Q: The target is the phenylalanine--tRNA ligase beta subunit from Alphaproteobacteria.

Target sequence: MRESVVGFEVILDALPLPKRRTTTSRGPLSASDLQAVTRDFAFILDTDIPADAVLSAAAGADPLIQDVRLFDLYEGEHVPAGKKSLAISITIQPSDKTLTDAEIDAIAAKLVEKVIRATGGALRG

Starting nanobody sequence: QLQLVESGGGLVQAGGSMRLSCAASRNVLLYWVGWHRQAPGKQRELVAKIFISITEYADSVKGRFTISRDNTKNTVYLQMNSLKVEDTAVYYCAAVYGVYGPTYWGQGTQVTVSS

In silico complex, binder last:
Amino acid sequence: MRESVVGFEVILDALPLPKRRTTTSRGPLSASDLQAVTRDFAFILDTDIPADAVLSAAAGADPLIQDVRLFDLYEGEHVPAGKKSLAISITIQPSDKTLTDAEIDAIAAKLVEKVIRATGGALRG
Amino acid sequence: QLQLVESGGGLVQAGGSMRLSCAASRNVLLYWVGWHRQAPGKQRELVAKIFISITEYADSVKGRFTISRDNTKNTVYLQMNSLKVEDTAVYYCAAVYGVYGPTYWGQGTQVTVSS
């Protein structure tokens, strides 16, 4: 963990998302038409919590979560001393049907709860 | 805009039970949703709050009150058992997104516990 980072924001350039698994075994028109859904979350953490604890907890929260990436890390003004803000973007890839908003929200809640339990952090808002 | 509507208040005898409901106008799954109360001449105090499955209670109500939620109805409940006269207050539902979001308040519902 970088202890002296104050007012620094890590801007991750648009990294290529992991290639979505696609199947060609049976003309999978339905599967290939299912659009991925992206959601962002920010957490307030103690500065000594490694980013990997967040990424690992988030990735393991639901089998439909295809990718989790860090896109912002901030420590400084407007964040309490000893804390940092860490933002992640998740990609949810539907497998056999389009997801309703309620289903997406349920995945989001599982992710947020797992991150909080794993890190002792809080959803920033 | 988030709106919160409380219901279920009224008059109850000491030792009795009552359930309050807080219906939200939209999904509050990622909000802290809770109940505060204000007795006459007292400051408003937190009674109970819930975030996903995480709950917190004031010491004065532990073991007697239970907060719960039904996310399919965007509704949070406060089950109040073994009511005491000192539980008499206006009960307010409140919701806040994350740590830094604005707090939304309902209009409150009166609970009166008679001896």

A: All structures and binding effects here are computed estimates, which only experiments could confirm.

Q: With the starting nanobody as the template, and each chain numbered sequentially, what does F51V+Y100H do?

A: Computed binding goes down sharply. In the template, binder F51 in CDR2 rests against target V112, I116 and L123. Binder Y100 in CDR3 meets target I44 and R124, sharing a backbone hydrogen bond with the latter. The variant has no reliable pose, but both replacements are smaller and may cover less nonpolar surface.

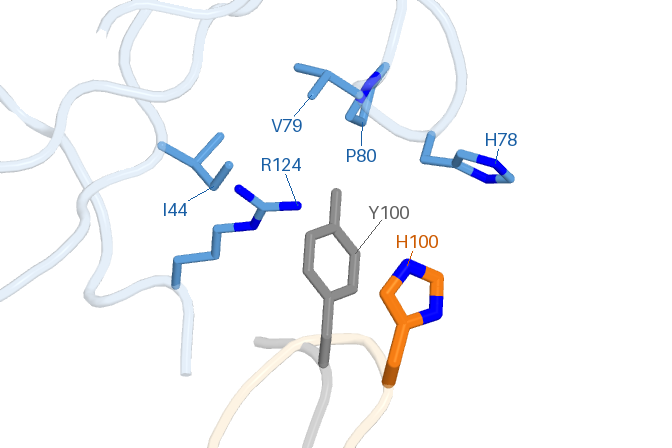
Y100H is overlaid on the template pose near target I44 and R124, with the old side chain gray, the new one orange and target residues blue. Throughout, dashed lines are the polar contacts of just the one model drawn; only those that persist from model to model count as bonds in the text.

Q: What about G98P+V99W, both in CDR3?

A: This variant ranks far worse. Binder G98 grazes target L123, R124 and G125, while binder V99 pairs its backbone with target L123 and R124. The new contacts are uncertain. Proline restricts the backbone and tryptophan adds bulk, so either could disturb that pairing.

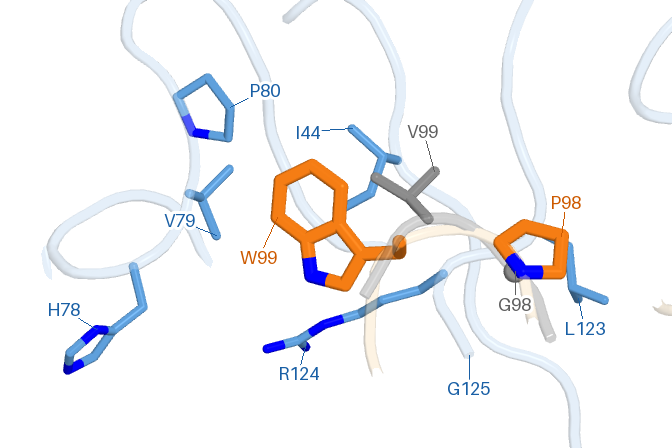
G98P and V99W are placed on the template pose by target L123, R124 and G125.

Q: How does N27G+F51Y fare?

A: The calculation strongly disfavors it. Binder N27 in CDR1 hydrogen-bonds to target D105, and glycine has no side chain to offer. Tyrosine adds a hydroxyl to the binder's F51 ring, perhaps a poor match for its hydrophobic surroundings. Without a dependable pose, neither explanation is established.

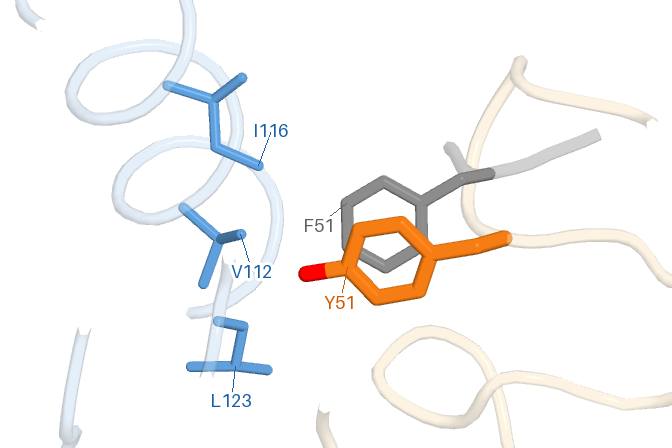
F51Y is shown with target V112, I116 and L123.

Q: And Y97I+G98K?

A: It is predicted to be very damaging. The ring of binder Y97 lies against target L123 and G125. Isoleucine lacks that flat face, and lysine may crowd the neighboring glycine site, although the model cannot place this variant with confidence.

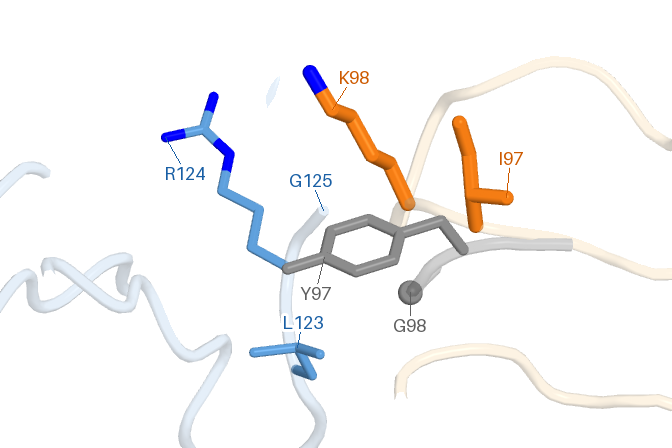
Y97I and G98K are superimposed on the template pose beside target L123, R124 and G125.

Q: What happens with N27L+V99D?

A: The modelled interaction gets much weaker, and no clear pose emerges. Leucine cannot reproduce an asparagine side-chain bond to target D105. Aspartate adds charge near target L123 and R124, but could in principle still pair through its backbone. This variant cannot separate the two effects.

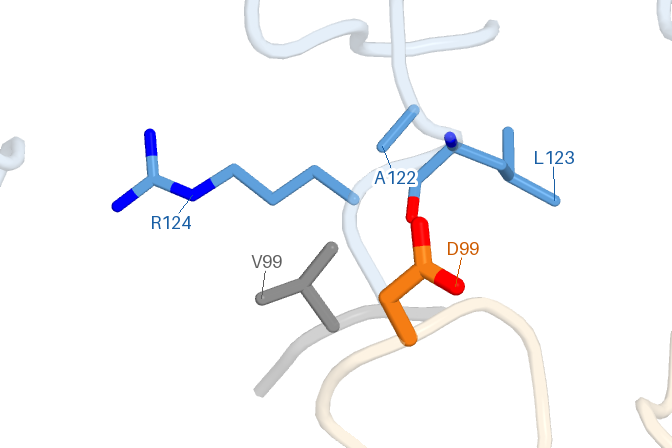
V99D appears beside target A122, L123 and R124.

Q: Where does N27D+F51R rank?

A: Far worse than the template. The geometry is unresolved, but aspartate could repel target D105, the old asparagine's partner. Arginine would also bring a charge to target V112, I116 and L123, where phenylalanine offers a nonpolar ring.

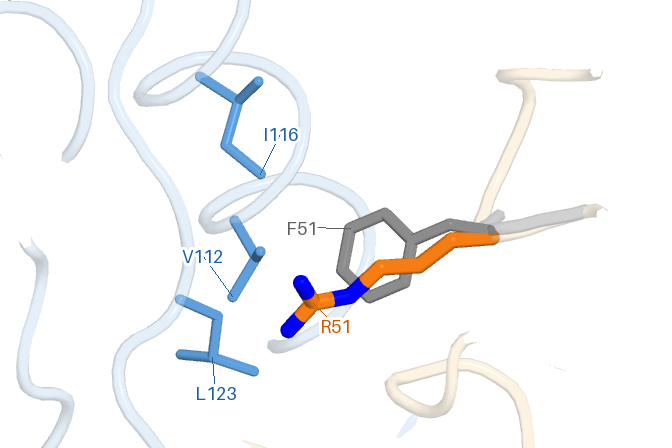
F51R is laid onto the template pose against target V112, I116 and L123.

Q: What is the prediction for L29M+I52K?

A: Computed binding drops steeply. Both original residues lean on a target helix: binder L29 on its D105 and A109, and binder I52 on its A109, V112 and E113. Lysine might seem a partner for that glutamate, but it could suit the hydrophobic neighbors poorly. No trustworthy pose shows what it or the methionine does.

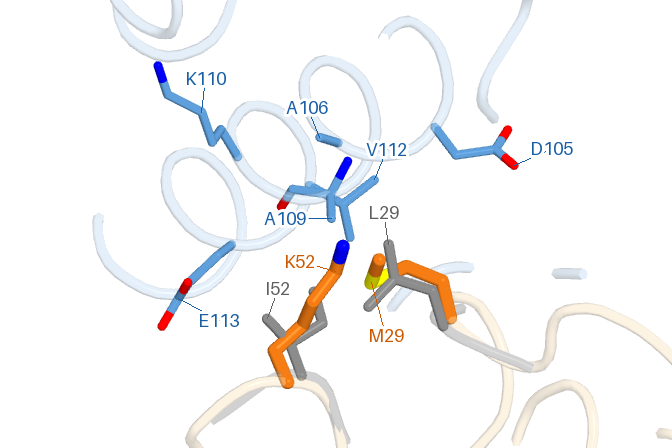
L29M and I52K are drawn on the template pose near target D105, A109, V112 and E113.

Q: What does N27R+L29F do in CDR1?

A: It ranks worse. Binder N27 and L29 both contact target D105. Arginine could in theory form a salt bridge there, but the placement is too uncertain to support one. The larger side chains may simply fit the helix less well.

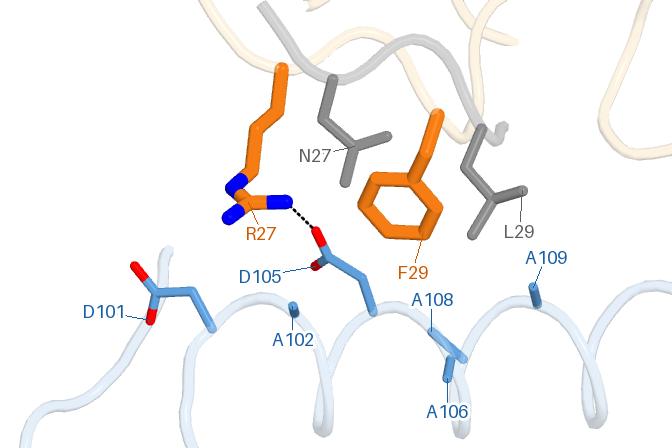
N27R and L29F are shown near target D101, D105 and A109.

Q: How about S53K+Y97S?

A: The pair is heavily disfavored, with no settled pose. Binder S53 hydrogen-bonds to target E113 and R117; lysine is much longer and could repel the arginine. Serine at binder position 97 removes the ring that covers target L123 and G125, another plausible cost.

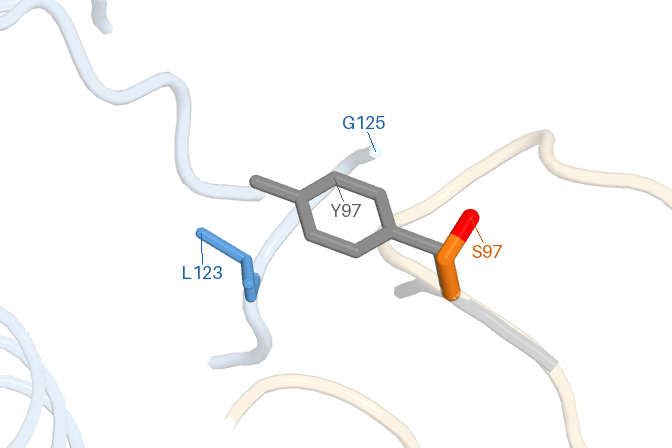
Y97S is overlaid on the template pose next to target L123 and G125.

Q: What comes of V96G+T103P?

A: The modelled interaction weakens greatly. Neither CDR3 residue has a steady target contact in the template, and the variant cannot be placed reliably, so contacts do not explain this. A change in loop shape or flexibility is possible.

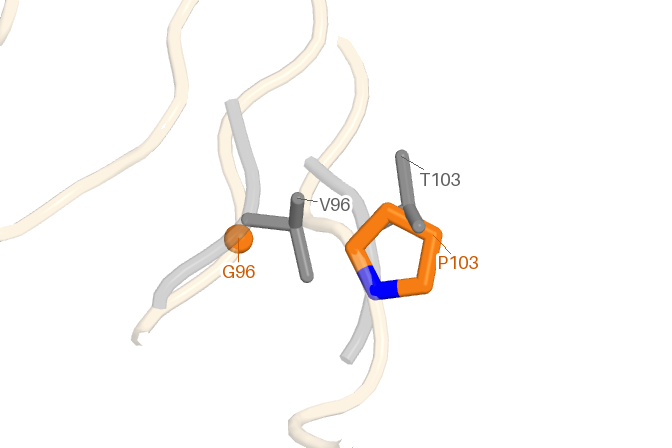
V96G and T103P are shown with no target residue close enough to draw.

Q: And S53T+Y100L?

A: It is predicted to be tolerated, ranking about the same, so the template stays. Threonine retains a hydroxyl, and binder T53 both hydrogen-bonds to and rests on target E113, though the bond to target R117 goes. Binder L100 still touches target R124 but loses the backbone bond and the contact with target I44. Those interactions may be dispensable, or offset by the new packing.

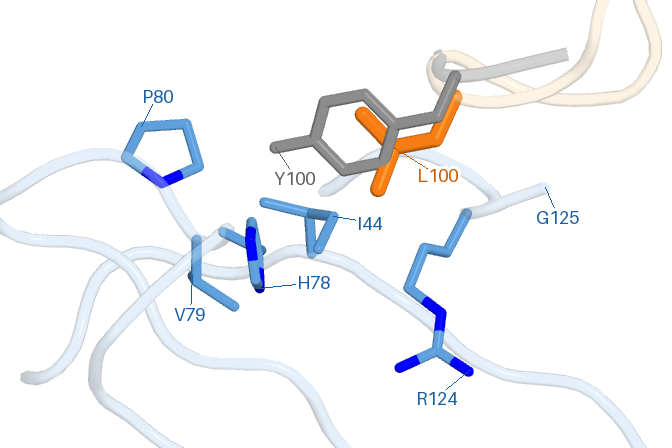
Y100L appears with target I44, P80 and R124.

Q: What is the effect of N27D+L30I?

A: Computed binding goes far down. Aspartate again risks repelling target D105. Binder L30 sits against target A109 and V112, and isoleucine, which branches nearer the backbone, may fit differently. Both ideas are inferences, since the variant's pose is uncertain.

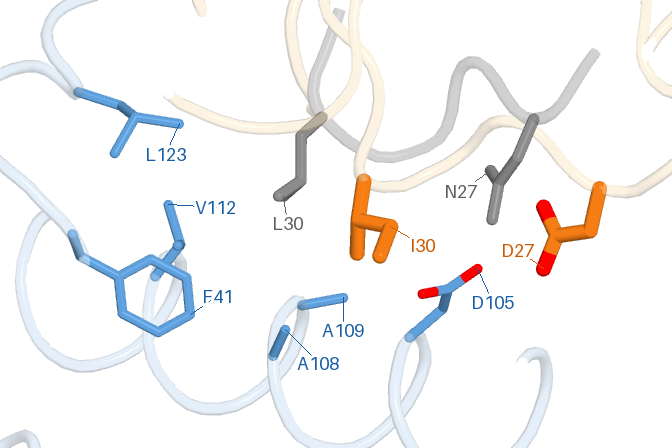
N27D and L30I are shown with target D105, A109 and V112.

Q: How does I54F+V99D fare?

A: It ranks far better and becomes the template. Binder I54 in CDR2 only brushes target I116 and R117, whereas phenylalanine lies against both and target E113 as well. The ring plausibly covers the isoleucine and the nonpolar stems of the charged residues. Binder D99 keeps the backbone bond to target L123 and adds contact with target A122, while binder positions 99 and 100 both lose their backbone bonds to target R124. Neither replacement is isolated, but aspartate, also present in N27L+V99D, can evidently belong to a favored design.

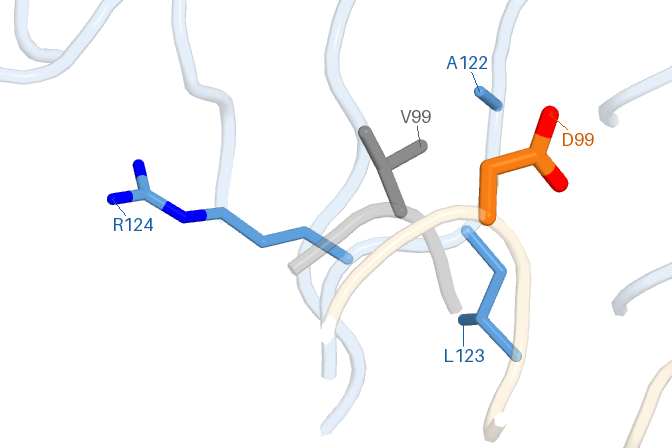
V99D is drawn alongside target A122, L123 and R124.

Q: On that template, what does F54N+D99G do?

A: The modelled interaction becomes much weaker. Binder N54 only skims target E113, and binder G99 makes no lasting contact. Binder F51 also loses target L123, and binder S53 loses its bond to target R117. Removing the ring while making CDR3 more flexible may loosen the surrounding interface.

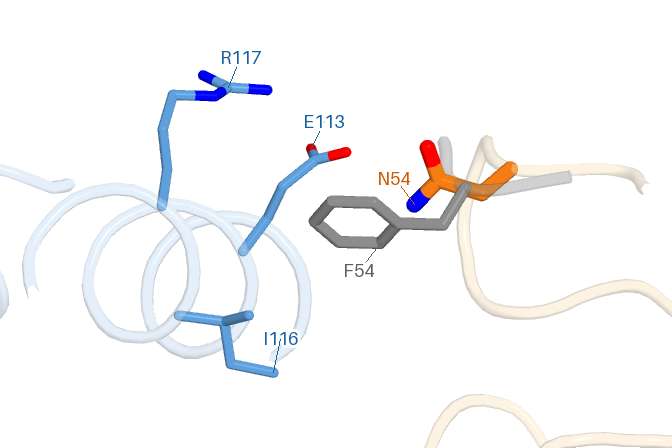
F54N is shown by target E113, I116 and R117.

Q: What about N27K+G98M?

A: This is strongly disfavored by the calculation, and its contacts cannot be assigned. Lysine replaces the asparagine bonded to target D105, with a complementary charge but a longer reach. Binder G98 lightly touches target L123, and there may be little room for methionine.

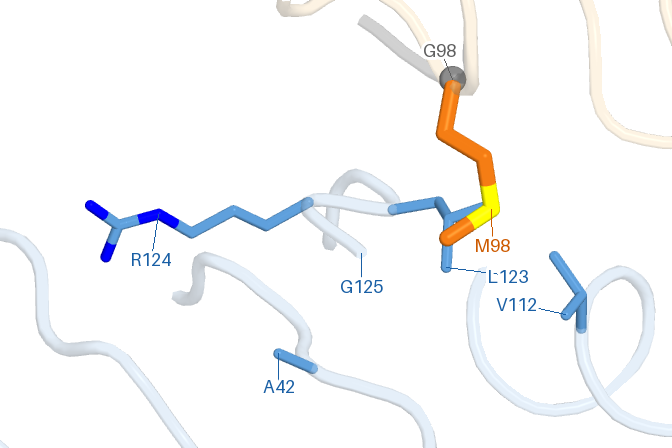
G98M is set onto the template pose near target L123, R124 and G125.

Q: How does L30F+F54Y compare?

A: It ranks far worse. Binder F30 keeps target A109 and V112 and also reaches target F41, A108 and L123. Binder Y54, however, retains only target E113, losing I116 and R117. Binder L29 leaves target A109, and binder S53 loses its bond to target R117 while gaining a backbone bond to target E113. The bulkier residue at position 30 may shift the binder, or the new hydroxyl may displace the ring at 54. Extra contacts at one site do not ensure stronger predicted binding.

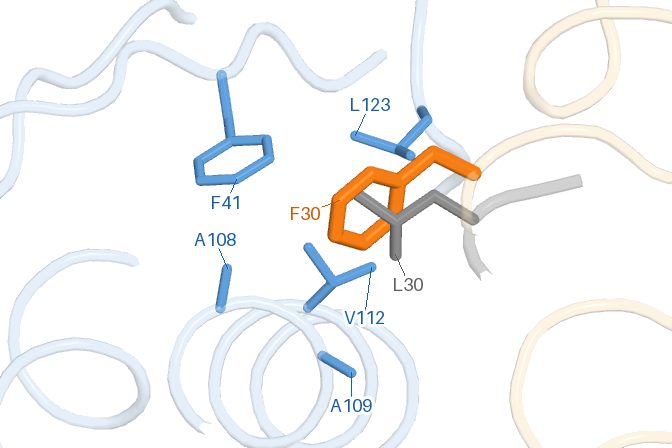
L30F appears among target F41, A108, A109, V112 and L123.

Q: What happens with I52Y+Y100M?

A: It is predicted to be highly damaging, and no convincing pose results. Tyrosine may be too large for binder I52's place against target A109, V112 and E113. Methionine replaces the ring on target I44 and R124. The earlier tolerance of leucine there casts more suspicion on I52Y, without proving it responsible.

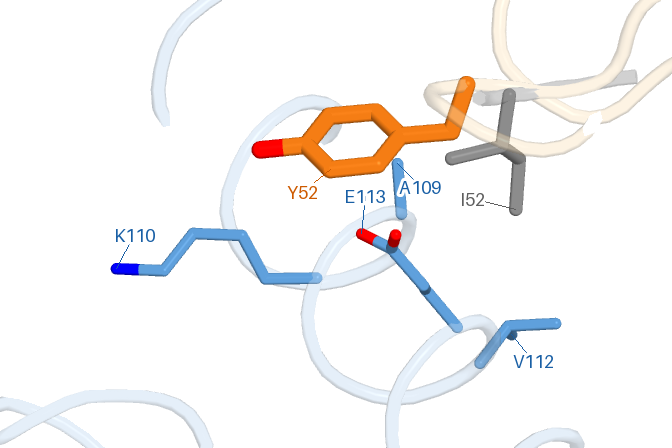
I52Y is shown beside target A109, V112 and E113.

Q: And V96R+T103P?

A: Computed binding goes up, and this variant becomes the template. Neither position contacts the target steadily before or after, and binder N27 loses its hydrogen bond to target D105, so contacts do not account for the gain. An effect on CDR3 shape is conceivable. Proline also appears in the disfavored V96G+T103P, suggesting that position 96 matters, although the templates differ.

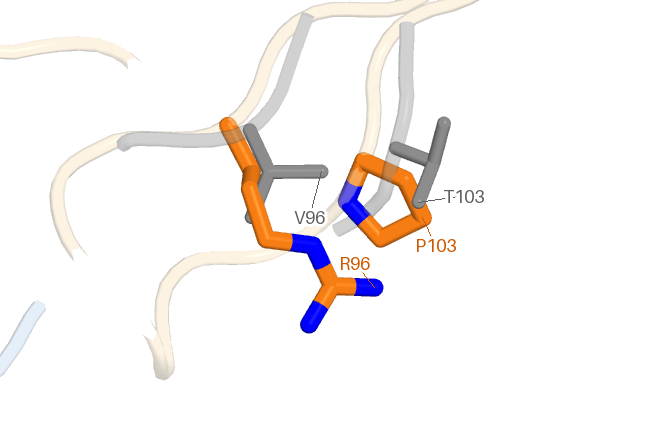
V96R and T103P are drawn without target residues, as none lies close enough.

Q: Which design ranks best overall?

A: The one carrying I54F+V96R+V99D+T103P. It ranks far better than the start, and its interface is confidently predicted.

Its sequence is: QLQLVESGGGLVQAGGSMRLSCAASRNVLLYWVGWHRQAPGKQRELVAKIFISFTEYADSVKGRFTISRDNTKNTVYLQMNSLKVEDTAVYYCAARYGDYGPPYWGQGTQVTVSS

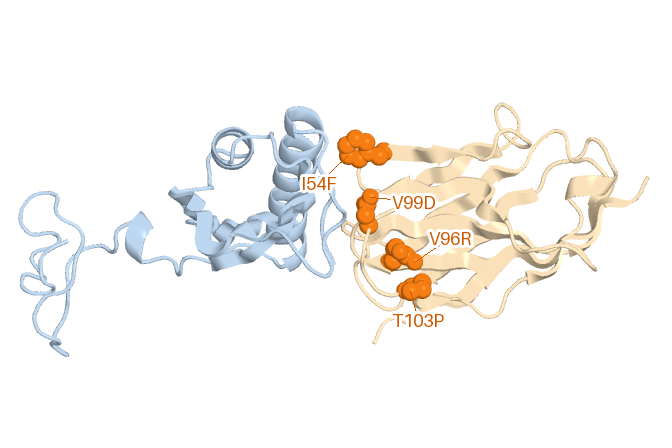
The whole final complex has the target in pale blue and the binder in pale orange, with I54F, V96R, V99D and T103P as orange spheres.

Q: What does this target want from a binder?

A: The predictions favor hydrophobic cover over target A109, V112 and I116 on the helix and nearby L123. The binder supplies leucines at 29 and 30, isoleucine at 52 and phenylalanines at 51 and 54. A small hydroxyl side chain at binder position 53 suits target E113, and serine also reaches target R117.

Along target A122 to G125, the favored binder has an aromatic Y97, a compact G98 and a backbone bond from D99. Binder position 100 rests on target R124 and appears to accept tyrosine or leucine. Binder R96 and P103 are favored together, for reasons the contacts leave open.

The calculation disfavors variants that put charge at binder positions 51 or 52, enlarge G98, reshape L30, remove the ring at 97, or exchange either phenylalanine for something smaller or more polar. Because every variant changes two residues, these cautions apply most firmly to the combinations described.